Scientist: The target is a heavy metal-binding domain-containing protein from an Alphaproteobacteria bacterium.

Target sequence: MGAELIVPEDADVAGAVGAAAGSIRQRSTITVTQPSDGIFRVHLLNGPIDFNSMDAALKHAEDTACDDAKAKAEAAGARGIVLSSMRDVNIVQLPGDKELFIEAAIHGMATGTLR

Starting minibinder: QPYLDLSDYEVLDRYRQKGYVVYEIRLENGGIAYVVFRDEDEDYDVPATVYYDDPDDDSLRYEPNVRVRIN

Backbone model:
């Protein structure tokens, strides 16, 4: 592979790994914390949302991160958008088969093409 | 904000797990507490999560926002 020219003339590609000619990749990250026992908090730009279930909070964060990444890709002119996500969940294992949730970072990624 | 000074307790163990530090301490009633904070935050005073495995006090099982002094 020789040198690849990546010169987006009319797109503001933000938060993405570098773009190849004719492609767009956008990413959004949502943080989940546990402010108290039994309460999981999804941190959104318009304010936090609390859940009483880890699974519900993680799913909401994942859905939101993907929706945000998709919207960014659409605004940048992407077509044929493919979504993916990744959960970075930090849980500390304690003696006695106990687990302690610390935090999670949920990544949504949108990849598409110009045209 | 709850506060805990590690010098007031017997430290039974200290170890790392995935970028976190865990202190295992003995409570006054013989129970165990786990003080967990980020390795990158280790300093004189740290924000920590404390889990209490105290057979005599079921009401204090989890405190996710404790200021901990490490001497």

Colleague: All structures and binding effects here are computational predictions, not experimental measurements.

Scientist: Is binding preserved, improved or reduced by the binder mutations Gln17→Leu, Val36→Arg and Pro64→Ile?

Colleague: Reduced, in the prediction. In the starting design, Gln17 hydrogen-bonds to the backbone of target Gln93, Val36 rests against target Leu100 and Ile102, and Pro64 meets target Pro35. Leucine cannot make that bond, and arginine brings charge to a greasy patch. Either could matter, but the variant cannot be placed reliably.

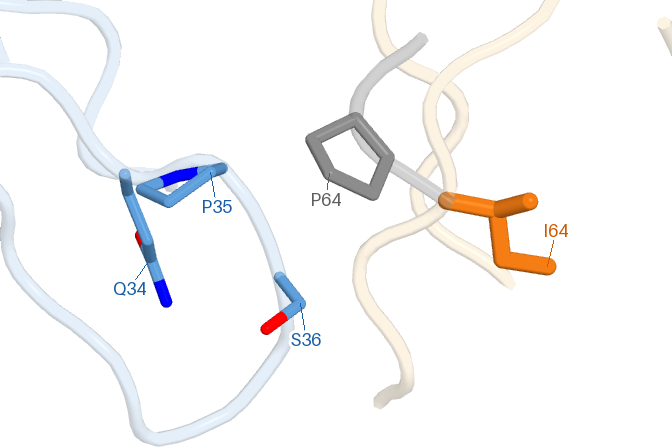
Pro64→Ile overlaid on the parent pose near target Gln34, Pro35 and Ser36, with the old side chain gray, the new one orange and target residues blue. Throughout, dashed lines are the polar contacts of just the one model drawn; the text goes by what most predictions agree on, which may be fewer bonds.

Scientist: What are Asp39→Glu and Pro64→Ala likely to do to binding?

Colleague: Likely diminish it. The model finds no dependable arrangement for the pair. Binder Asp39 has no lasting contact to lose, so suspicion falls on Pro64, whose ring may both stiffen its loop and fit target Pro35.

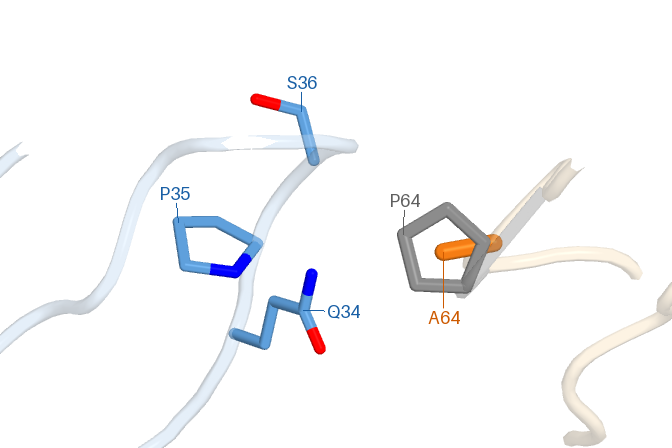
Pro64→Ala overlaid on the parent pose near target Gln34, Pro35 and Ser36.

Scientist: How does the Tyr20→His, Tyr51→Arg variant bind compared with the parent sequence?

Colleague: About the same, by prediction, so neither mutation is kept. His20 retains target Val92 and Ile102 but loses Asn90. Arg51 trades target Leu94 for Leu100 and bonds to the backbone of Glu99. That may offset two lost links: binder Arg38's salt bridge to target Glu103, and binder Tyr62's hydrogen bond to target Gln34.

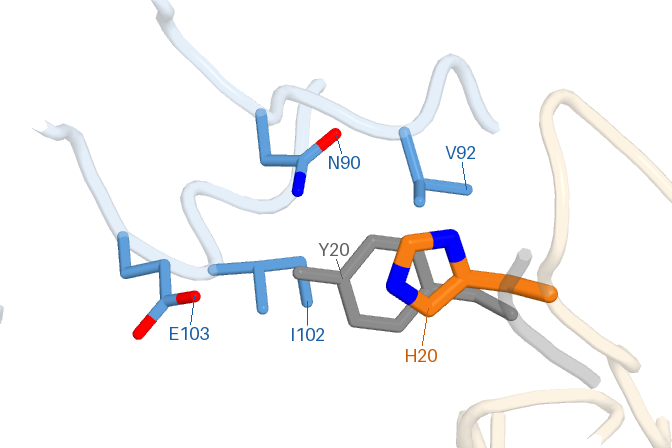
Tyr20→His with target Asn90, Val92, Ile102 and Glu103.

Scientist: Do Val22→Ile and Asp53→Leu weaken or strengthen the grip?

Colleague: Neither, the computed grip is essentially unchanged, and the parent stays. The larger Ile22 reaches target Val92 more fully, while Leu53 replaces a salt bridge to target Lys98 with simple contact. Binder Thr49 and Tyr51 lose contacts, so gains and losses may cancel.

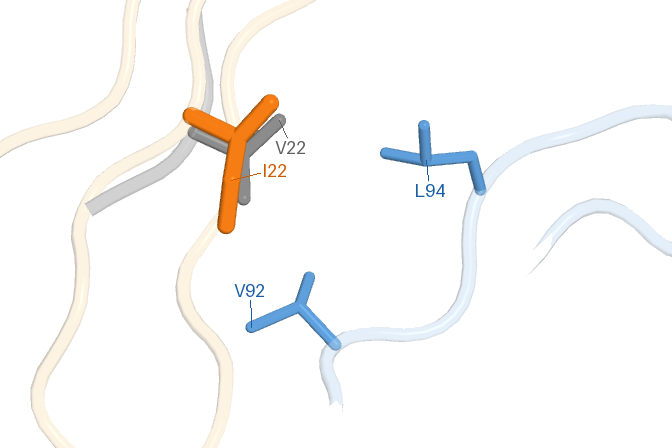
Val22→Ile with target Val92 and Leu94.

Scientist: Is binding preserved, improved or reduced after Gln17→Met, Tyr51→Ser and Pro64→Val?

Colleague: Predicted to be reduced, with the binder's placement uncertain. Methionine lacks Gln17's amide for bonding to the target backbone, and serine is too small to cover target Leu94 and Lys98 as Tyr51 does. Pro64 is replaced again, though never alone.

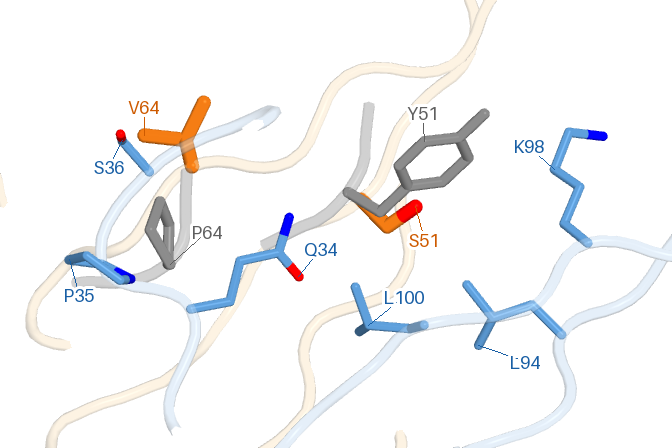
Pro64→Val and Tyr51→Ser overlaid on the parent pose near target Gln34, Pro35, Ser36, Leu94, Lys98 and Leu100.

Scientist: What are Thr49→Ile and Asp54→Glu likely to do?

Colleague: Likely nothing, so they are set aside. Thr49 touches target Leu100, and isoleucine extends that to Ile102, but binder Tyr62 loses its hydrogen bond to target Gln34. Position 54 stays out of the interface.

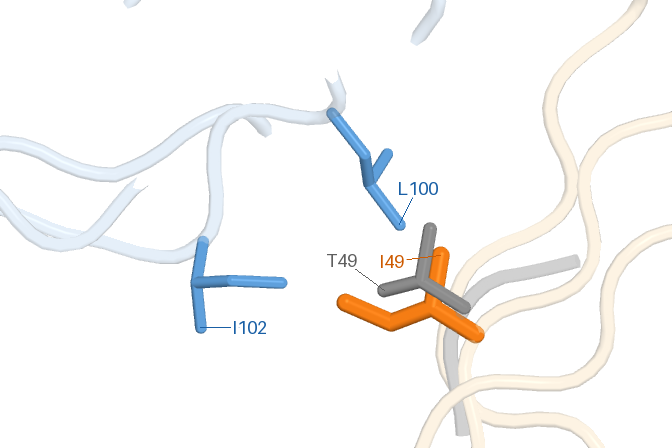
Thr49→Ile with target Leu100 and Ile102.

Scientist: How does Leu4→Ile with Thr49→Ile compare with the parent?

Colleague: It is predicted to bind much more tightly and becomes the parent sequence. Ile49 again spans target Leu100 and Ile102, putting hydrocarbon in place of a hydroxyl on a nonpolar strand, and this time Tyr62 keeps its bond. Binder Ile4 is off the interface. Since the previous variant also has Ile49, that mutation alone cannot explain so large a gain.

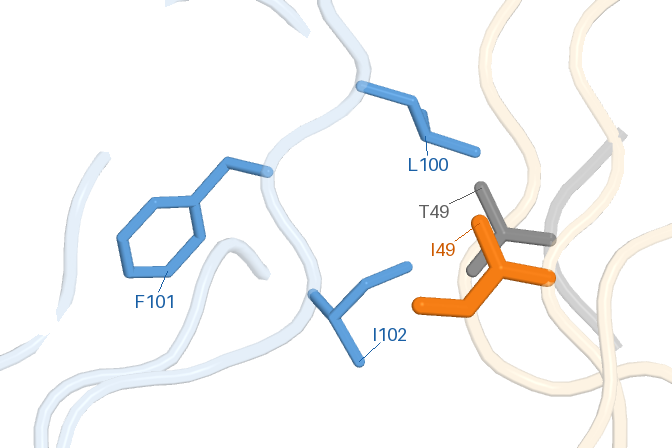
Thr49→Ile with target Leu100, Phe101 and Ile102.

Scientist: Do Ser7→Ala, Asp53→Phe and Tyr62→Ile weaken or strengthen the grip?

Colleague: They strengthen it greatly in the model, and all are carried forward. Phe53 gives up the salt bridge to target Lys98 and lies against Leu94 and Leu100. Burying that greasy surface may be worth more than an exposed ion pair. Ile62 keeps target Gln34 and Ser36 but sheds tyrosine's hydrogen bonds and wider reach, while Ala7 makes no contact. Binder Tyr20 also gains a hydrogen bond to target Glu103. The credit cannot be divided.

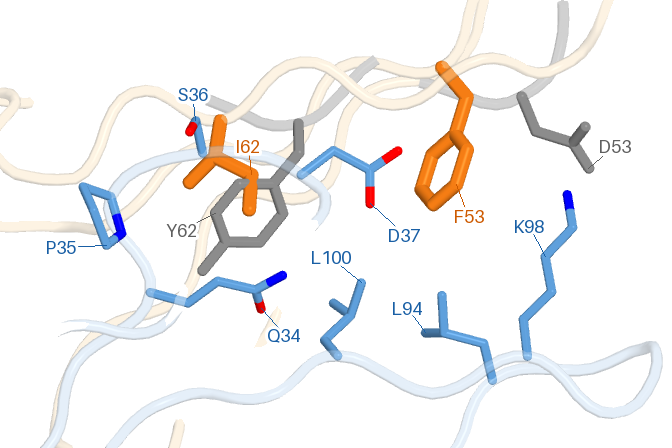
Tyr62→Ile and Asp53→Phe with target Gln34 through Asp37, Leu94, Lys98 and Leu100.

Scientist: Is binding preserved, improved or reduced by Asp43→Glu, Ser59→Gly and Val66→Ala?

Colleague: Preserved, according to the prediction. None of these positions engages the target before or after, and the parent is unchanged.

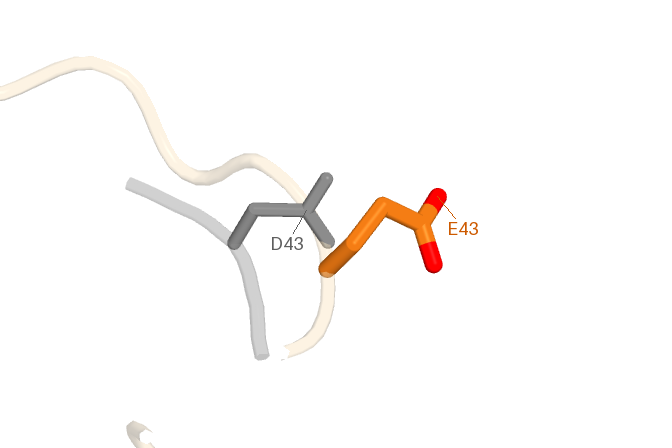
Asp43→Glu, with no target residue near enough to draw.

Scientist: What are Tyr34→Arg and Arg38→Met likely to do?

Colleague: Likely diminish binding sharply, and no trustworthy pose emerges. In the parent, Tyr34 covers target Leu94 and Leu100, and Arg38 pairs with target Glu103. The mutations put charge on a nonpolar patch and remove it opposite an acid, both plausible costs.

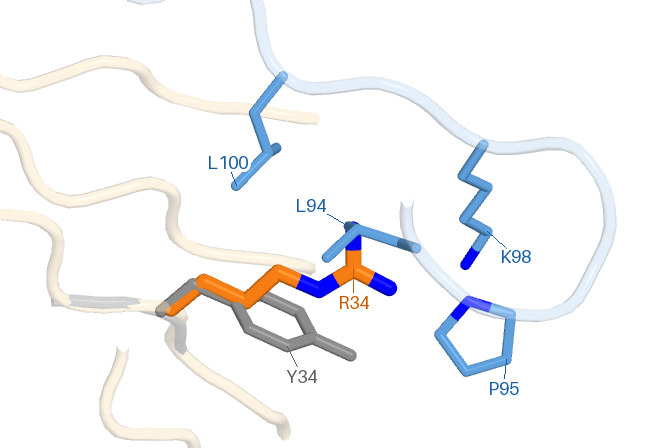
Tyr34→Arg overlaid on the parent pose near target Leu94, Pro95, Lys98 and Leu100.

Scientist: How does the Tyr15→Ser, Tyr20→His, Phe53→Tyr variant compare?

Colleague: Its predicted binding is far weaker. Ser15 loses a glancing contact, and His20 loses the bond to target Glu103. Tyr53 leaves target Leu94 and Leu100 for Lys98, perhaps because its hydroxyl resists burial. His20 appears in an earlier neutral variant, but that parent lacks the Tyr20 bond to Glu103.

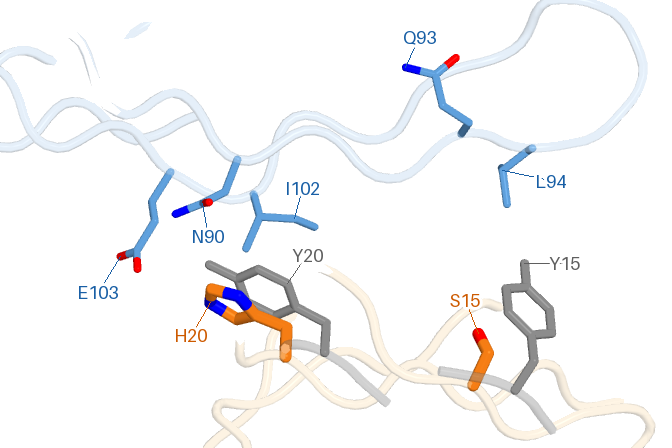
Tyr20→His and Tyr15→Ser with target Asn90, Gln93, Leu94, Ile102 and Glu103.

Scientist: Do Tyr20→Val and Ile62→Thr weaken or strengthen the grip?

Colleague: They are expected to weaken it greatly. Thr62 gains hydrogen bonds to the backbone of target Gln34 and Pro35. But the short Val20 loses target Ile102 and Glu103 and only grazes Asn90, and binder Arg38's salt bridge disappears. New bonds at the target loop apparently cannot repay those losses on its strands.

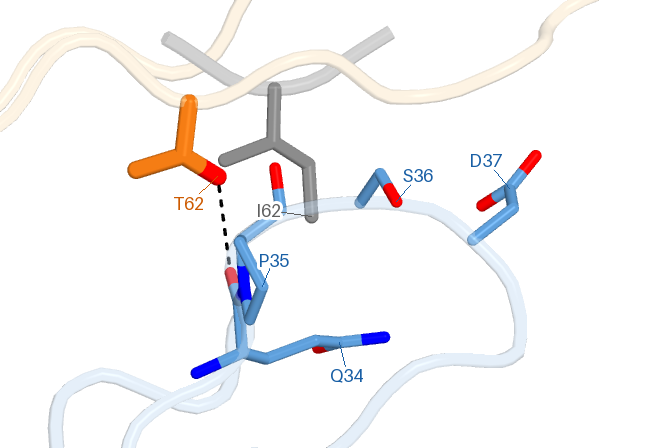
Ile62→Thr with target Gln34, Pro35, Ser36 and Asp37.

Scientist: Is binding preserved, improved or reduced by Tyr15→Phe, Pro47→Asn and Val66→Ala?

Colleague: Improved, in the prediction, making this the new parent. Phe15 brushes target Val92 and Leu94, where tyrosine brushes Gln93 and Leu94, and the other positions stay clear of the target. Dropping a hydroxyl may suit that nonpolar edge, but the contacts do not really explain the gain.

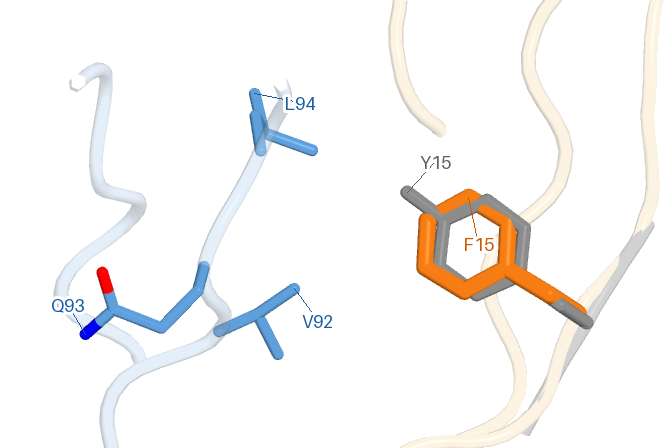
Tyr15→Phe with target Val92, Gln93 and Leu94.

Scientist: What are Tyr34→Arg and Arg38→Met likely to do alongside Leu60→Val?

Colleague: Likely diminish binding severely. Arg34 still reaches target Leu94 and Leu100, but sits near the positive Lys98, which probably repels it. Met38 cannot pair with target Glu103. Val60 keeps leucine's contact with target Asp37, so the repeated pair is the likelier cause.

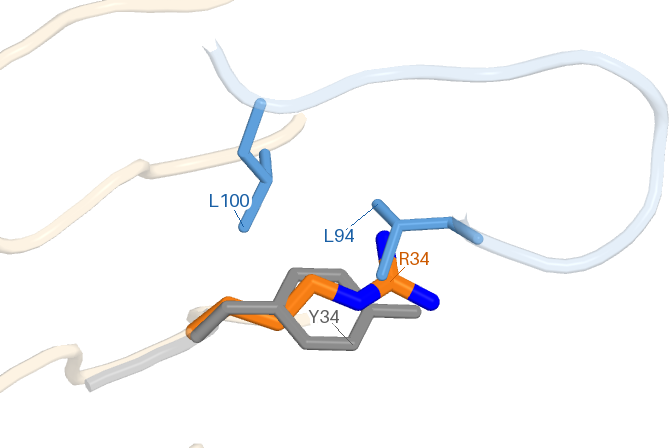
Tyr34→Arg with target Leu94 and Leu100.

Scientist: How does the Arg16→Glu, Ile25→Leu, Asp43→Glu variant compare?

Colleague: It is modelled to bind much as the parent does, and is not adopted. None of these side chains holds on to the target, which may be why even a charge reversal is tolerated.

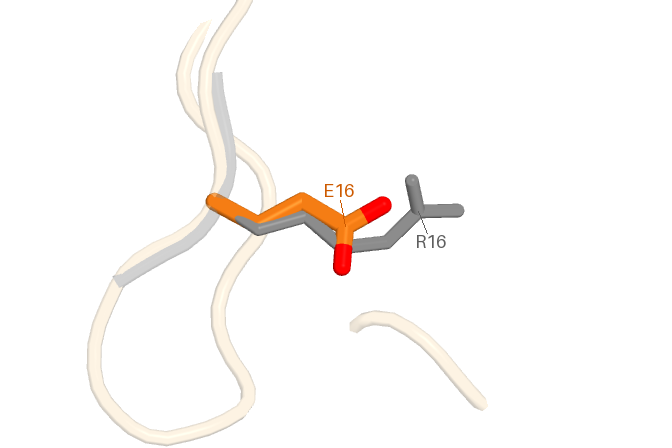
Arg16→Glu, with no target residue within drawing range.

Scientist: Do Phe15→Tyr, Phe53→Ile and Ile62→Leu weaken or strengthen the grip?

Colleague: They weaken the predicted grip considerably. Ile53 loses target Leu100 and merely skims Lys98, suggesting that being nonpolar is not enough without phenylalanine's reach. Tyr15 remains marginal and Leu62 keeps target Gln34 and Ser36, though binder Leu60 slips off target Asp37.

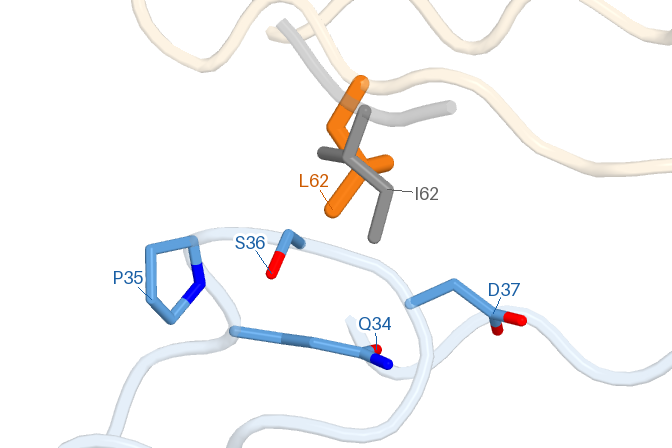
Ile62→Leu with target Gln34, Pro35, Ser36 and Asp37.

Scientist: Is binding preserved, improved or reduced by Leu60→Trp and Ile62→Trp?

Colleague: Greatly reduced, by prediction. Trp62 spreads over the target loop and Leu100, while Trp60 leaves target Asp37 for Lys98. The binder shifts, and its Val22, Tyr34 and Val36 lose target Val92, Leu100 and Ile102 respectively. The bulky rings seem to lever it out of its fit.

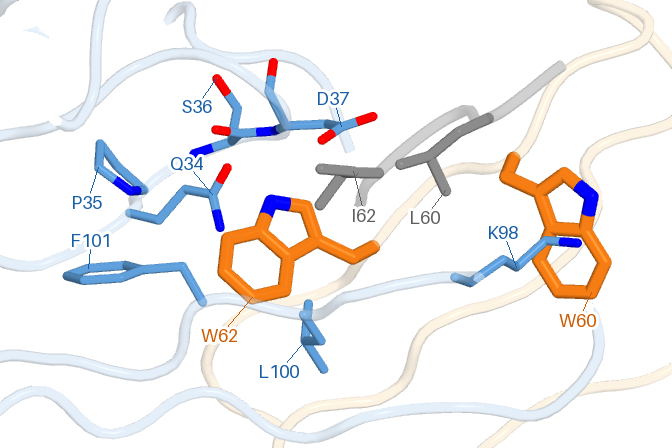
Ile62→Trp and Leu60→Trp with target Gln34 through Asp37, Lys98, Leu100 and Phe101.

Scientist: What are Phe15→Val, Tyr20→Arg and Leu60→Tyr likely to do?

Colleague: Likely diminish binding a great deal. Arg20 forms a salt bridge with target Glu103, but abandons Asn90 and Ile102, and binder Arg38 loses its own bridge. Tyr60 bonds to target Asp37 and Glu99 and reaches Leu100, which binder Phe53 loses. Val15 falls out of contact. The new interactions appear to displace existing ones.

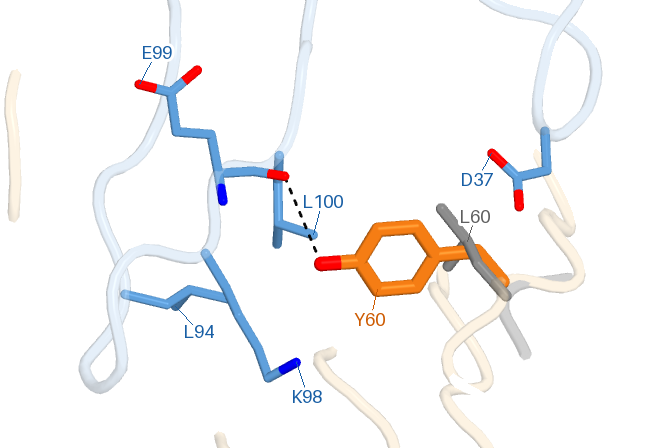
Leu60→Tyr with target Asp37, Leu94, Lys98, Glu99 and Leu100.

Scientist: Which design is best overall?

Colleague: The one combining Leu4→Ile, Ser7→Ala, Tyr15→Phe, Pro47→Asn, Thr49→Ile, Asp53→Phe, Tyr62→Ile and Val66→Ala. It is predicted to bind far better than the start, with a confidently modelled interface.

Final sequence: QPYIDLADYEVLDRFRQKGYVVYEIRLENGGIAYVVFRDEDEDYDVNAIVYYFDPDDDSLRIEPNARVRIN

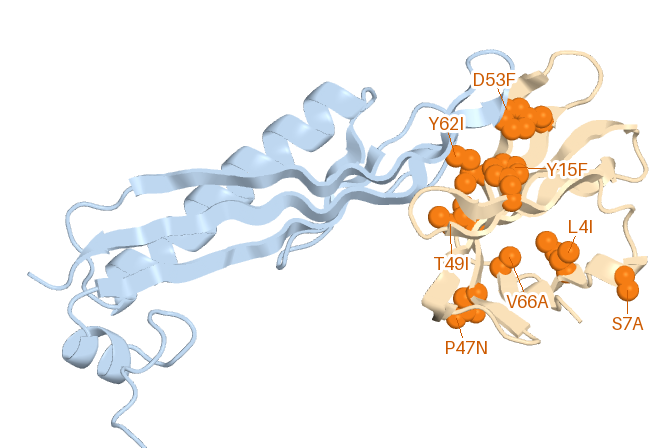
The final complex, with the target pale blue, the binder pale orange and side chains that differ from the start as orange spheres.

Scientist: What does this target want from a binder?

Colleague: The predictions favor nonpolar cover for the target's Val92, Leu94, Leu100 and Ile102. The binder supplies it with aliphatic Val22, Val36 and Ile49 and aromatic Tyr20, Tyr34, Tyr51 and Phe53. Polar partners surround that patch: binder Gln17 and Tyr51 bond to the backbone of target Gln93 and Phe101, binder Tyr20 and Arg38 hold target Glu103, and binder Asp58 pairs with target Lys98. Against the target loop from Gln34 to Asp37, they favor the modest bulk of binder Leu60, Ile62 and Pro64.

They disfavor arginine at binder position 34 together with loss of Arg38, paired tryptophans at 60 and 62, and variants that replace Pro64 or give up the final contacts of Tyr20 or Phe53. Because mutations come in groups, these are inferences about each position, but added contacts repeatedly fail to help when existing ones are lost.